Single edits to a minibinder against a Nocardia death-on-curing family toxin

The target was a type II toxin-antitoxin system death-on-curing family toxin from Nocardia.

Target sequence: MGRTSGSAEVTDLPEDSVVYVDLEDVLMIADRVTGDVRTMVRDIGLLLSAVYRPQTRAFGVVVYPGVFEKAAALLQSLSRNHPFIDGNKRTAWLACMMFLAFNGVQLRVDTDYCENLVVDVATGAVVEIPAIAKALEYPAVR

Starting binder sequence: PTPAEVARFDRQLEGYRAKIRAIFARMLREYARSSSRREKARLKRRAKAQMRLLAVGFVDVGRAVKAGAL

Predicted complex (target, then binder):
């Protein structure tokens, strides 16, 4: 029995088909955001934790099963863990966008909406992954 | 940024997203037909390499949009 009715919906992907943003991707983004080859990883453990969080399994169960929940986990961890000395919010947003793009999600850029969301996530004004995921899935970006 | 600048950035981003989306869609179709873990891994690696080449442009446009708040 098929999971889709004739064409794959990008938000309903098999877990093993997901394409992840990795450490190299995040480092490239951070370097371009700061424009400084001296962009320094402040805490490598926190950086790796953030990068791998979207793939987390607990007792064999995928913790973040949807692409928007995975993106939310990446966004939240990079922006709140503060793994870089500078550019954590900008890097977090762009890594999140790159992850969604890698998995076929079409998001439109709305500058005010995106800025507000990233700030809310970074400051803890929005904490729950399902809420962040829903905000990322918001369809009225036009 | 002004509304006109936002519109230009949106068009540039859509161009990159459309190309990346096409690469991913092809990969997903081939992935669904594959019976081999090794072939599946190769398909994902190949698609990611192609999408990464476009992602540089995507990042550059995206950070221009974010200059004011982040």
């Amino acid at each position: 029995m098929g999971r889709t009715s004739g064409s794959a919906e990008v938000t309903d992907l098999p877990e093993d088909s997901v394409v992840y943003v990795d450490l190299e991707d995040v480092l490239m983004i951070a370097d371009r955001v700061t424009g400084d080859v001296r962009t320094m990883v402040r805490d490598i453990g926190l950086l790796l934790s953030a990068v791998y969080r979207p793939q987390t399994r607990a007792f064999g169960v995928v913790v973040y099963p949807g692409v928007f929940e995975k993106a939310a986990a990446l966004l939240q961890s990079l922006s709140r863990n503060h793994p870089f000395i500078d550019g954590n919010k900008r890097t977090a947003w762009l890594a999140c966008m790159m992850f969604l793009a890698f998995n076929g999600v079409q998001l439109r850029v709305d500058t005010d909406y995106c800025e507000n969301l990233v700030v809310d996530v970074a400051t803890g004004a929005v904490v729950e992954i399902p809420a962040i995921a829903k905000a990322l899935e918001y369809p009225a970006v036009r | 940024p002004t509304p006109a600048e936002v519109a230009r950035f949106d068009r540039q981003l859509e161009g990159y997203r459309a190309k990346i989306r096409a690469i991913f869609a092809r990969m997903l179709r081939e992935y669904a037909r594959s019976s081999s873990r090794r072939e599946k891994a190769r398909l994902k690696r190949r698609a990611k390499a192609q999408m990464r080449l476009l992602a540089v442009g995507f990042v550059d446009v995206g950070r221009a949009v974010k200059a004011g708040a982040l």

All structures and outcomes reported here were predicted by computation, and no affinity was measured.

The first mutant, R to N at position 63 in binder helix 2, was predicted to improve binding. R63 had hydrogen-bonded to the backbone of target R32 while bringing two positive charges close together. N63 instead lay against target V33 and hydrogen-bonded to target R90. The neutral amide probably relieved repulsion while remaining a polar partner. This mutant became the baseline.

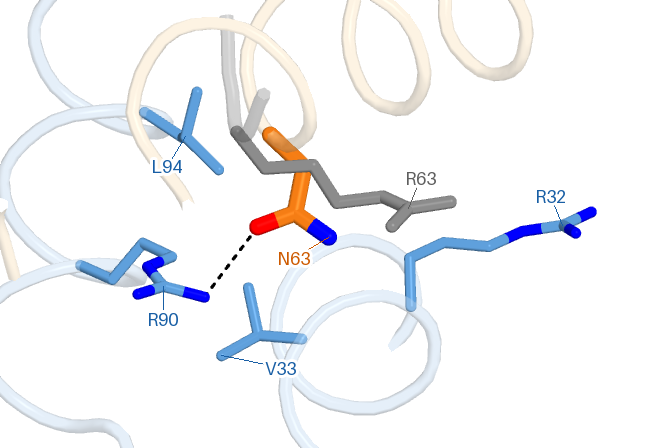
R to N at position 63, with the old side chain in gray, the new one in orange, and target R32, V33, R90 and L94 in blue. Only one of the repeated predictions is pictured each time, with dashes for its possible hydrogen bonds; the text follows the consensus of the predictions, so the two can differ.

D to W at position 60 in helix 2 was computed to be unfavorable. D60 had formed a salt bridge with target R32, whereas tryptophan only rested against that arginine. The extra surface apparently did not compensate for the lost charge pair, and D60 was retained.

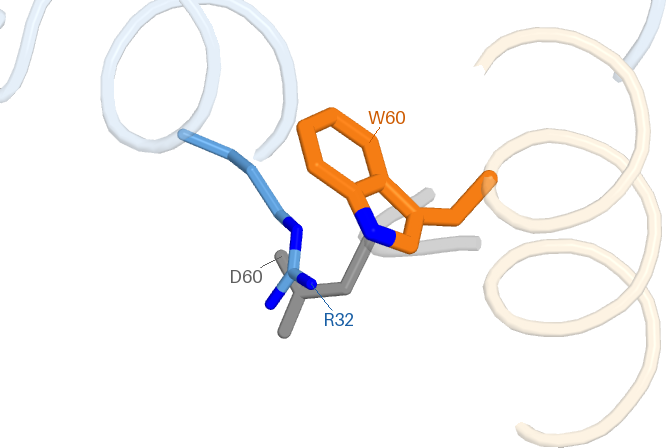
D to W at position 60, beside target R32.

The mutant with N to E at position 63 was predicted to bind worse than the baseline. Glutamate turned the hydrogen bond with target R90 into a salt bridge but lost the contact with target V33, and binder K66 now lay near the like charge of R90. The shorter, neutral asparagine seemed to fit better and was kept.

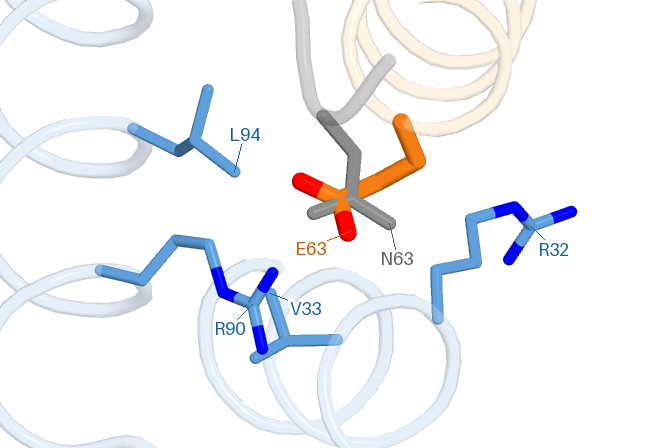
N to E at position 63, among target R32, V33, R90 and L94.

R to Q at position 52 in helix 2 was predicted to be strongly deleterious. R52 had formed salt bridges with an acidic cluster on the target, D22, E24 and D25. The mutant could not be placed reliably on the target, so loss of these interactions was only a possible cause. R52 stayed.

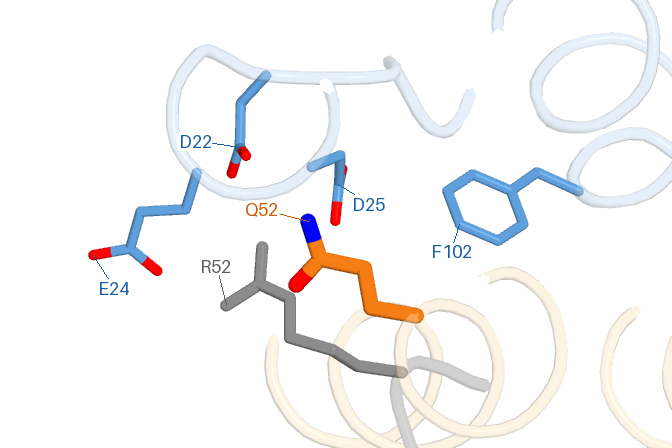
R to Q at position 52, overlaid on the baseline pose, with target D22, E24, D25 and F102.

K to R at position 48 in helix 2 was predicted to weaken binding and was not adopted. Both residues touched target V19, hydrogen-bonded to the Y20 backbone and paired with D22 and D25. Arginine, however, lay against target D22 in place of F102. Its broader head group may have suited this site less well despite the conserved charge.

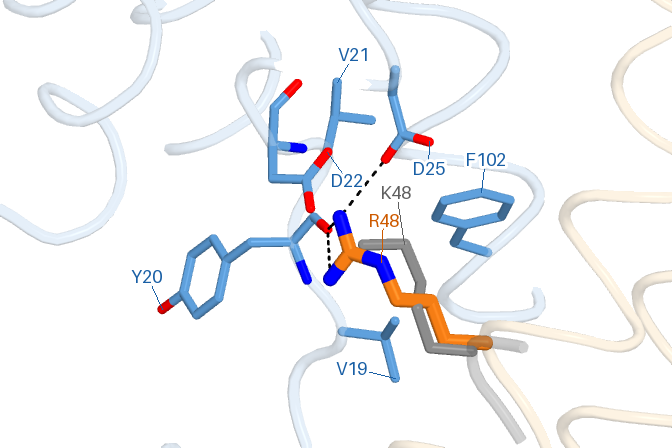
K to R at position 48, with target V19, Y20, D22, D25 and F102.

I to D at position 20 in helix 1 was predicted to impair binding severely. I20 had covered target A101 and F102, and no dependable bound arrangement emerged for the mutant. A carboxylate would probably be costly to strip of water against this nonpolar patch. The baseline kept I20.

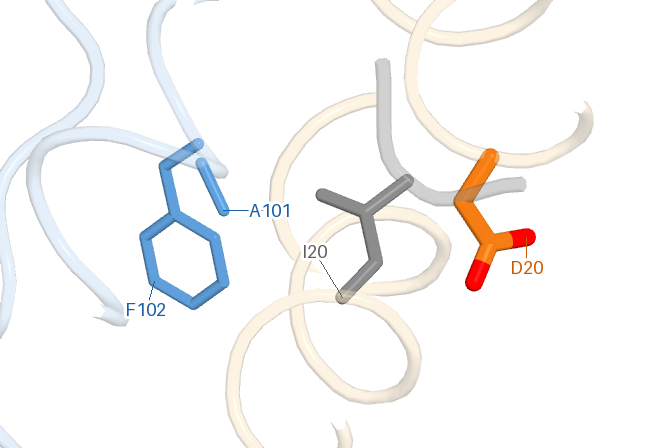
I to D at position 20, overlaid on the baseline pose, with target A101 and F102.

F to H at position 24 in helix 1 was computed to be favorable. Histidine preserved the ring contacts with target L13, F102, N103 and G104 but gave up target V19, which binder M51 now reached. A smaller, more polar ring may have suited the polar groups around target N103 and G104, although no new hydrogen bond appeared. H24 joined N63 in the baseline.

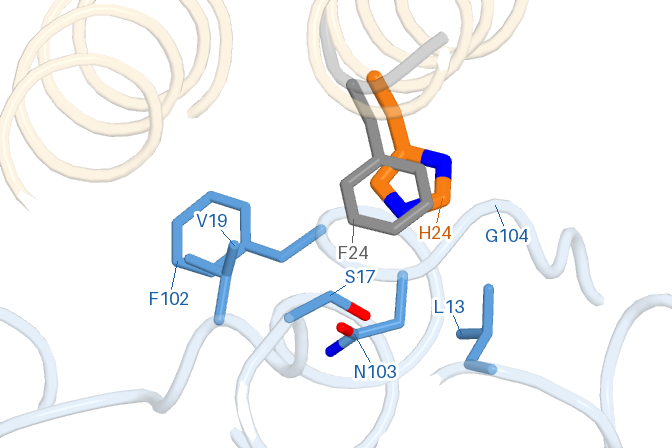
F to H at position 24, with target L13, V19, F102, N103 and G104.

On this baseline, R to H at position 52 was predicted to be neutral and was not carried forward. Arginine's salt bridges with target E24 and D25 gave way to a hydrogen bond with D25. A full positive charge therefore seemed dispensable if a polar link survived. The contacts did not explain why glutamine, tested on an earlier baseline, had fared so differently.

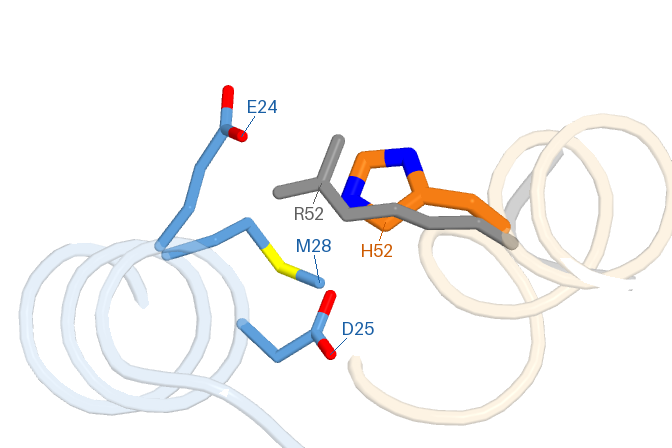
R to H at position 52, near target E24, D25 and M28.

The edit K to N at position 48 was predicted to be deleterious. Asparagine still touched target V19 but lost the Y20 backbone bond and the salt bridges with D22 and D25, presumably because it was shorter and uncharged. Binder R52 picked up target Y20 and D22, apparently without making up the difference. K48 remained.

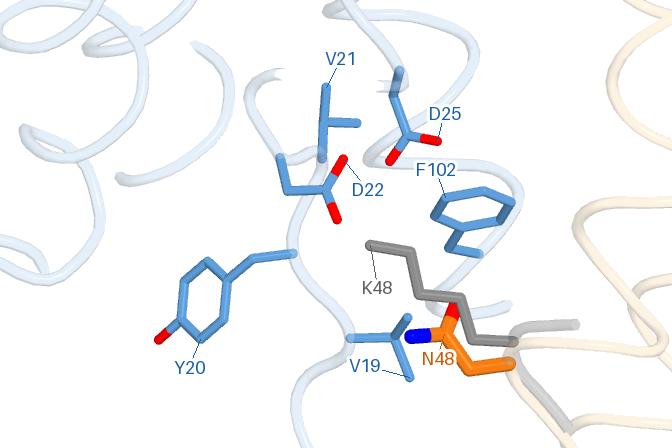
K to N at position 48, with target V19, Y20, D22, D25 and F102.

N to W at position 63 was computed to be unfavorable and was discarded. In this baseline, N63 hydrogen-bonded to target R90 and the R32 backbone. Tryptophan found no consistent partner, and the backbone of binder A67 also lost its bond to target R90. The indole was probably too bulky for a site that suited a compact amide.

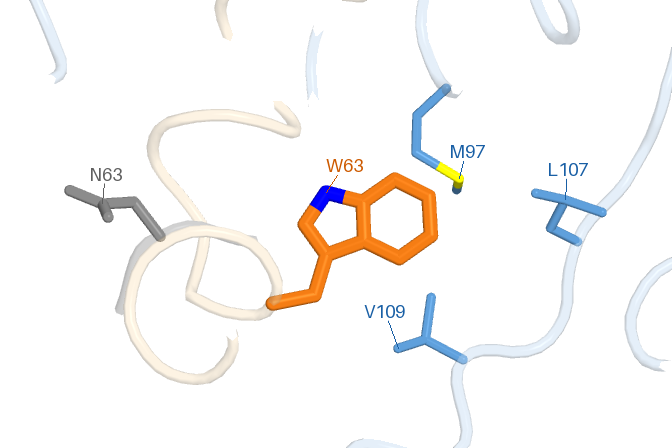
N to W at position 63, with the baseline binder overlaid on the mutant pose and target M97, L107 and V109 drawn.

With R to W at position 52, the binder was predicted to bind far worse. Tryptophan lay across target D25, M28, M98 and F102 but replaced none of arginine's polar interactions with E24 and D25. Together with the histidine result, this suggested that nonpolar contact could not substitute for a polar link to the acidic cluster. The baseline was unchanged.

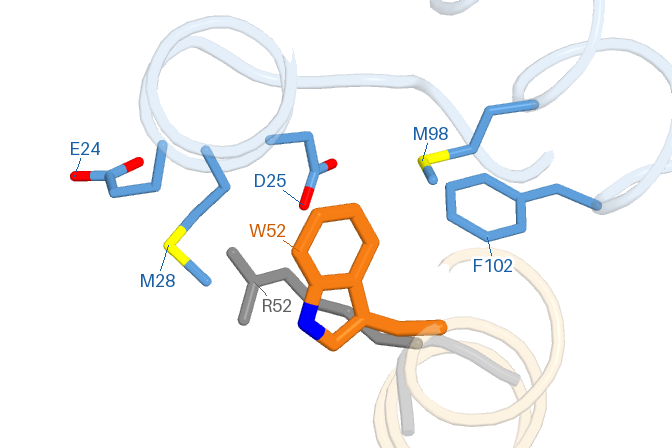
R to W at position 52, with target E24, D25, M28, M98 and F102.

Y to N at position 31 in helix 1 was predicted to leave binding about the same. Tyrosine had contacted target P14, D16 and S17 and hydrogen-bonded to D16, whereas asparagine only grazed S17. Either those contacts contributed little, or new ones from binder M27 and K44 to target V19 offset their loss. Y31 was kept.

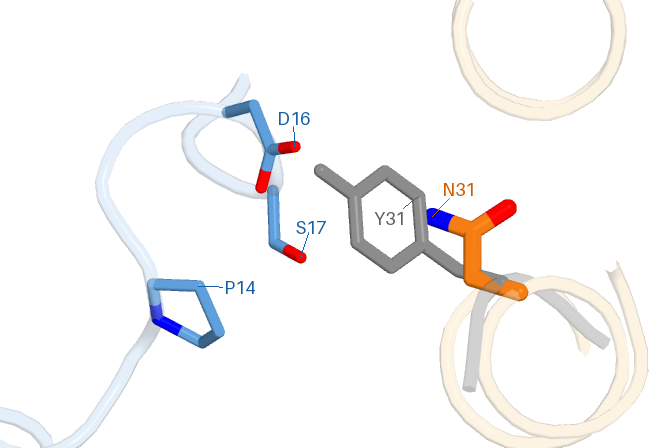
Y to N at position 31, beside target P14, D16 and S17.

L to E at position 70, the binder's C-terminal loop residue, was predicted to impair binding. Leucine had nestled against target R90, W93, E115 and V118. Glutamate made only a salt bridge with R90, and neighboring binder K66 and A67 lost contacts too. Nonpolar packing seemed to hold this end better than a charge pair, and L70 stayed.

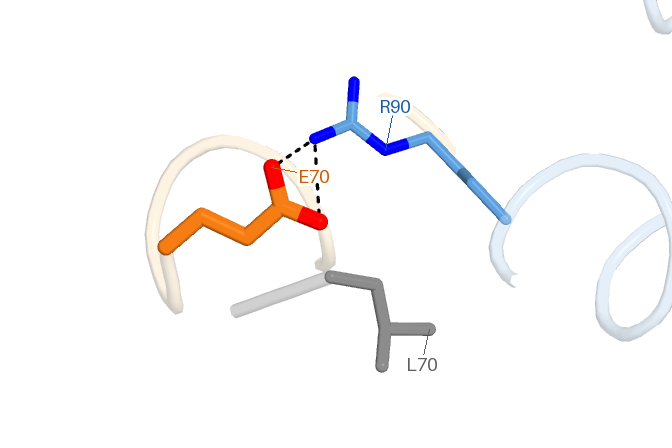
L to E at position 70, with the baseline binder overlaid on the mutant pose and target R90 drawn.

M to V at position 51 in helix 2 was computed to be highly unfavorable and was rejected. Methionine had spanned target V19 and F102, while valine reached only F102, and binder L13, V59 and D60 also lost packing contacts. Valine's short, branched side chain and lower helix propensity may both have contributed.

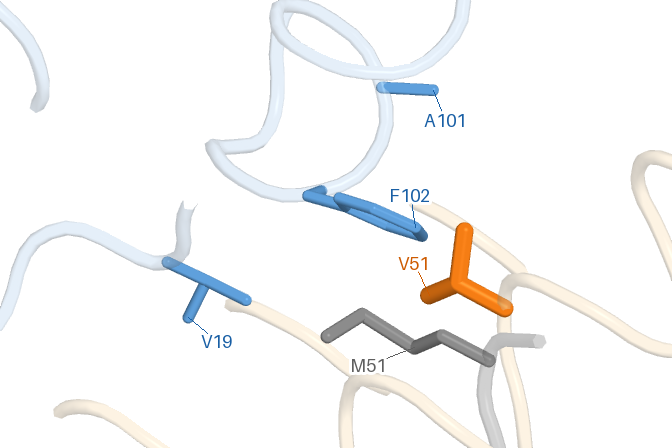
M to V at position 51, with target V19, A101 and F102.

R to Y at position 17 in helix 1 was predicted to strengthen binding greatly. Tyrosine gave up arginine's hydrogen bond to the target L107 backbone, kept the contact with Q106 and added A101. Binder E14 gained a salt bridge with target R108, and binder I20 regained target F102, although some contacts lapsed, including that of binder M51 with target V19. The ring plausibly seated helix 1 better on this partly nonpolar surface. Y17 entered the baseline.

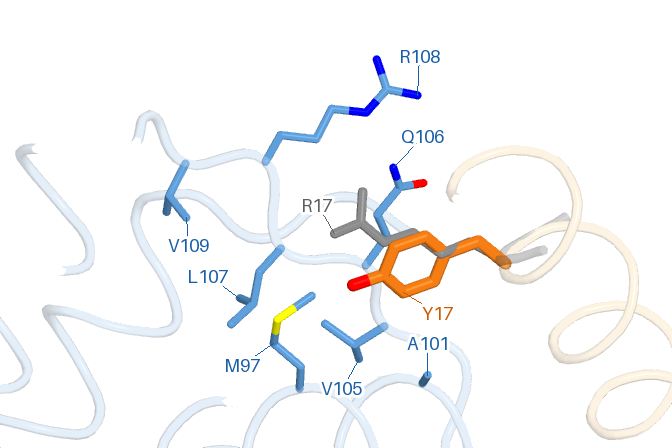
R to Y at position 17, with target A101, Q106, L107 and R108.

I to F at position 20 was predicted to be neutral, so I20 was retained. Both side chains covered target A101 and F102, although binder H24 lost its contact with F102 in the mutant. Set beside the aspartate result, this suggested that nonpolar character mattered more here than exact shape.

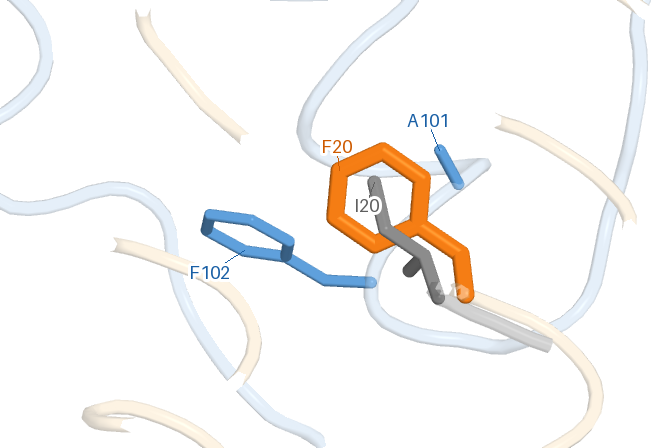
I to F at position 20, beside target A101 and F102.

The mutant with V to R at position 65 in helix 2 was predicted to bind about as well as the baseline. Valine had only brushed target T111, and arginine hydrogen-bonded to it. Any benefit may have been canceled as binder K66 approached the like charge of target R90. The edit was not kept.

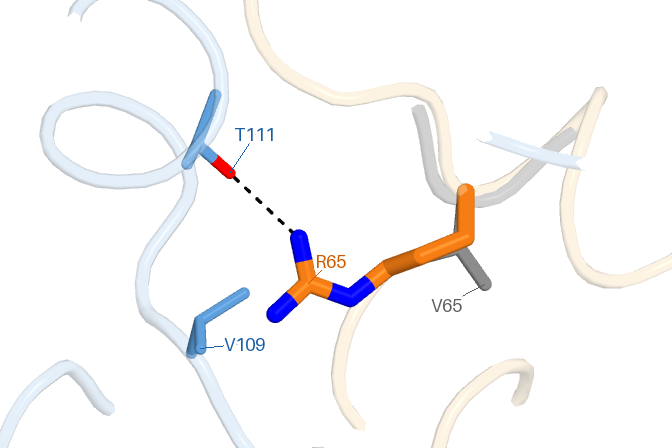
V to R at position 65, near target V109 and T111.

The best design overall combined R to Y at position 17, F to H at position 24 and R to N at position 63. Its interface was modeled with confidence, and it was predicted to bind far better than the starting binder.

Final binder sequence: PTPAEVARFDRQLEGYYAKIRAIHARMLREYARSSSRREKARLKRRAKAQMRLLAVGFVDVGNAVKAGAL

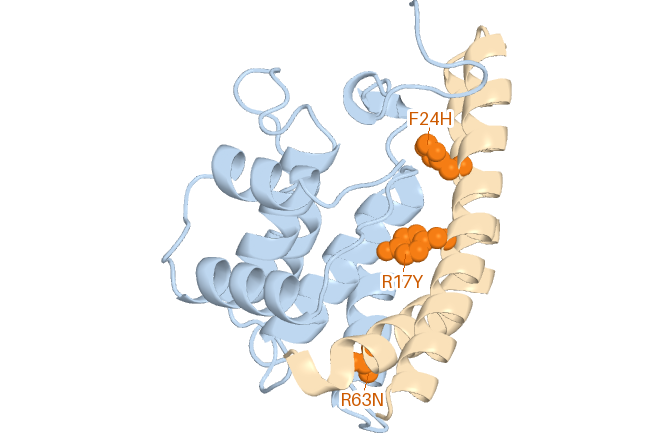
The final complex, with the target in pale blue, the binder in pale orange and the side chains that differ from the start as orange spheres.

The predictions favored a binder that covered the target surface around A101 and F102, using tyrosine at position 17, a nonpolar residue at 20, histidine at 24 and a long, flexible methionine at 51. Opposite target D22, E24 and D25, they favored lysine at 48 and arginine or histidine at 52. Near target R32 and R90, they preferred aspartate at 60, a compact neutral amide at 63 and nonpolar leucine at 70. Positions 31 and 65 tolerated the edits tested. The predictions argued against acidic residues at 20, 63 and 70, tryptophan at 52, 60 and 63, and arginine at 17, 48 and 63, as well as asparagine at 48, valine at 51 and glutamine at 52.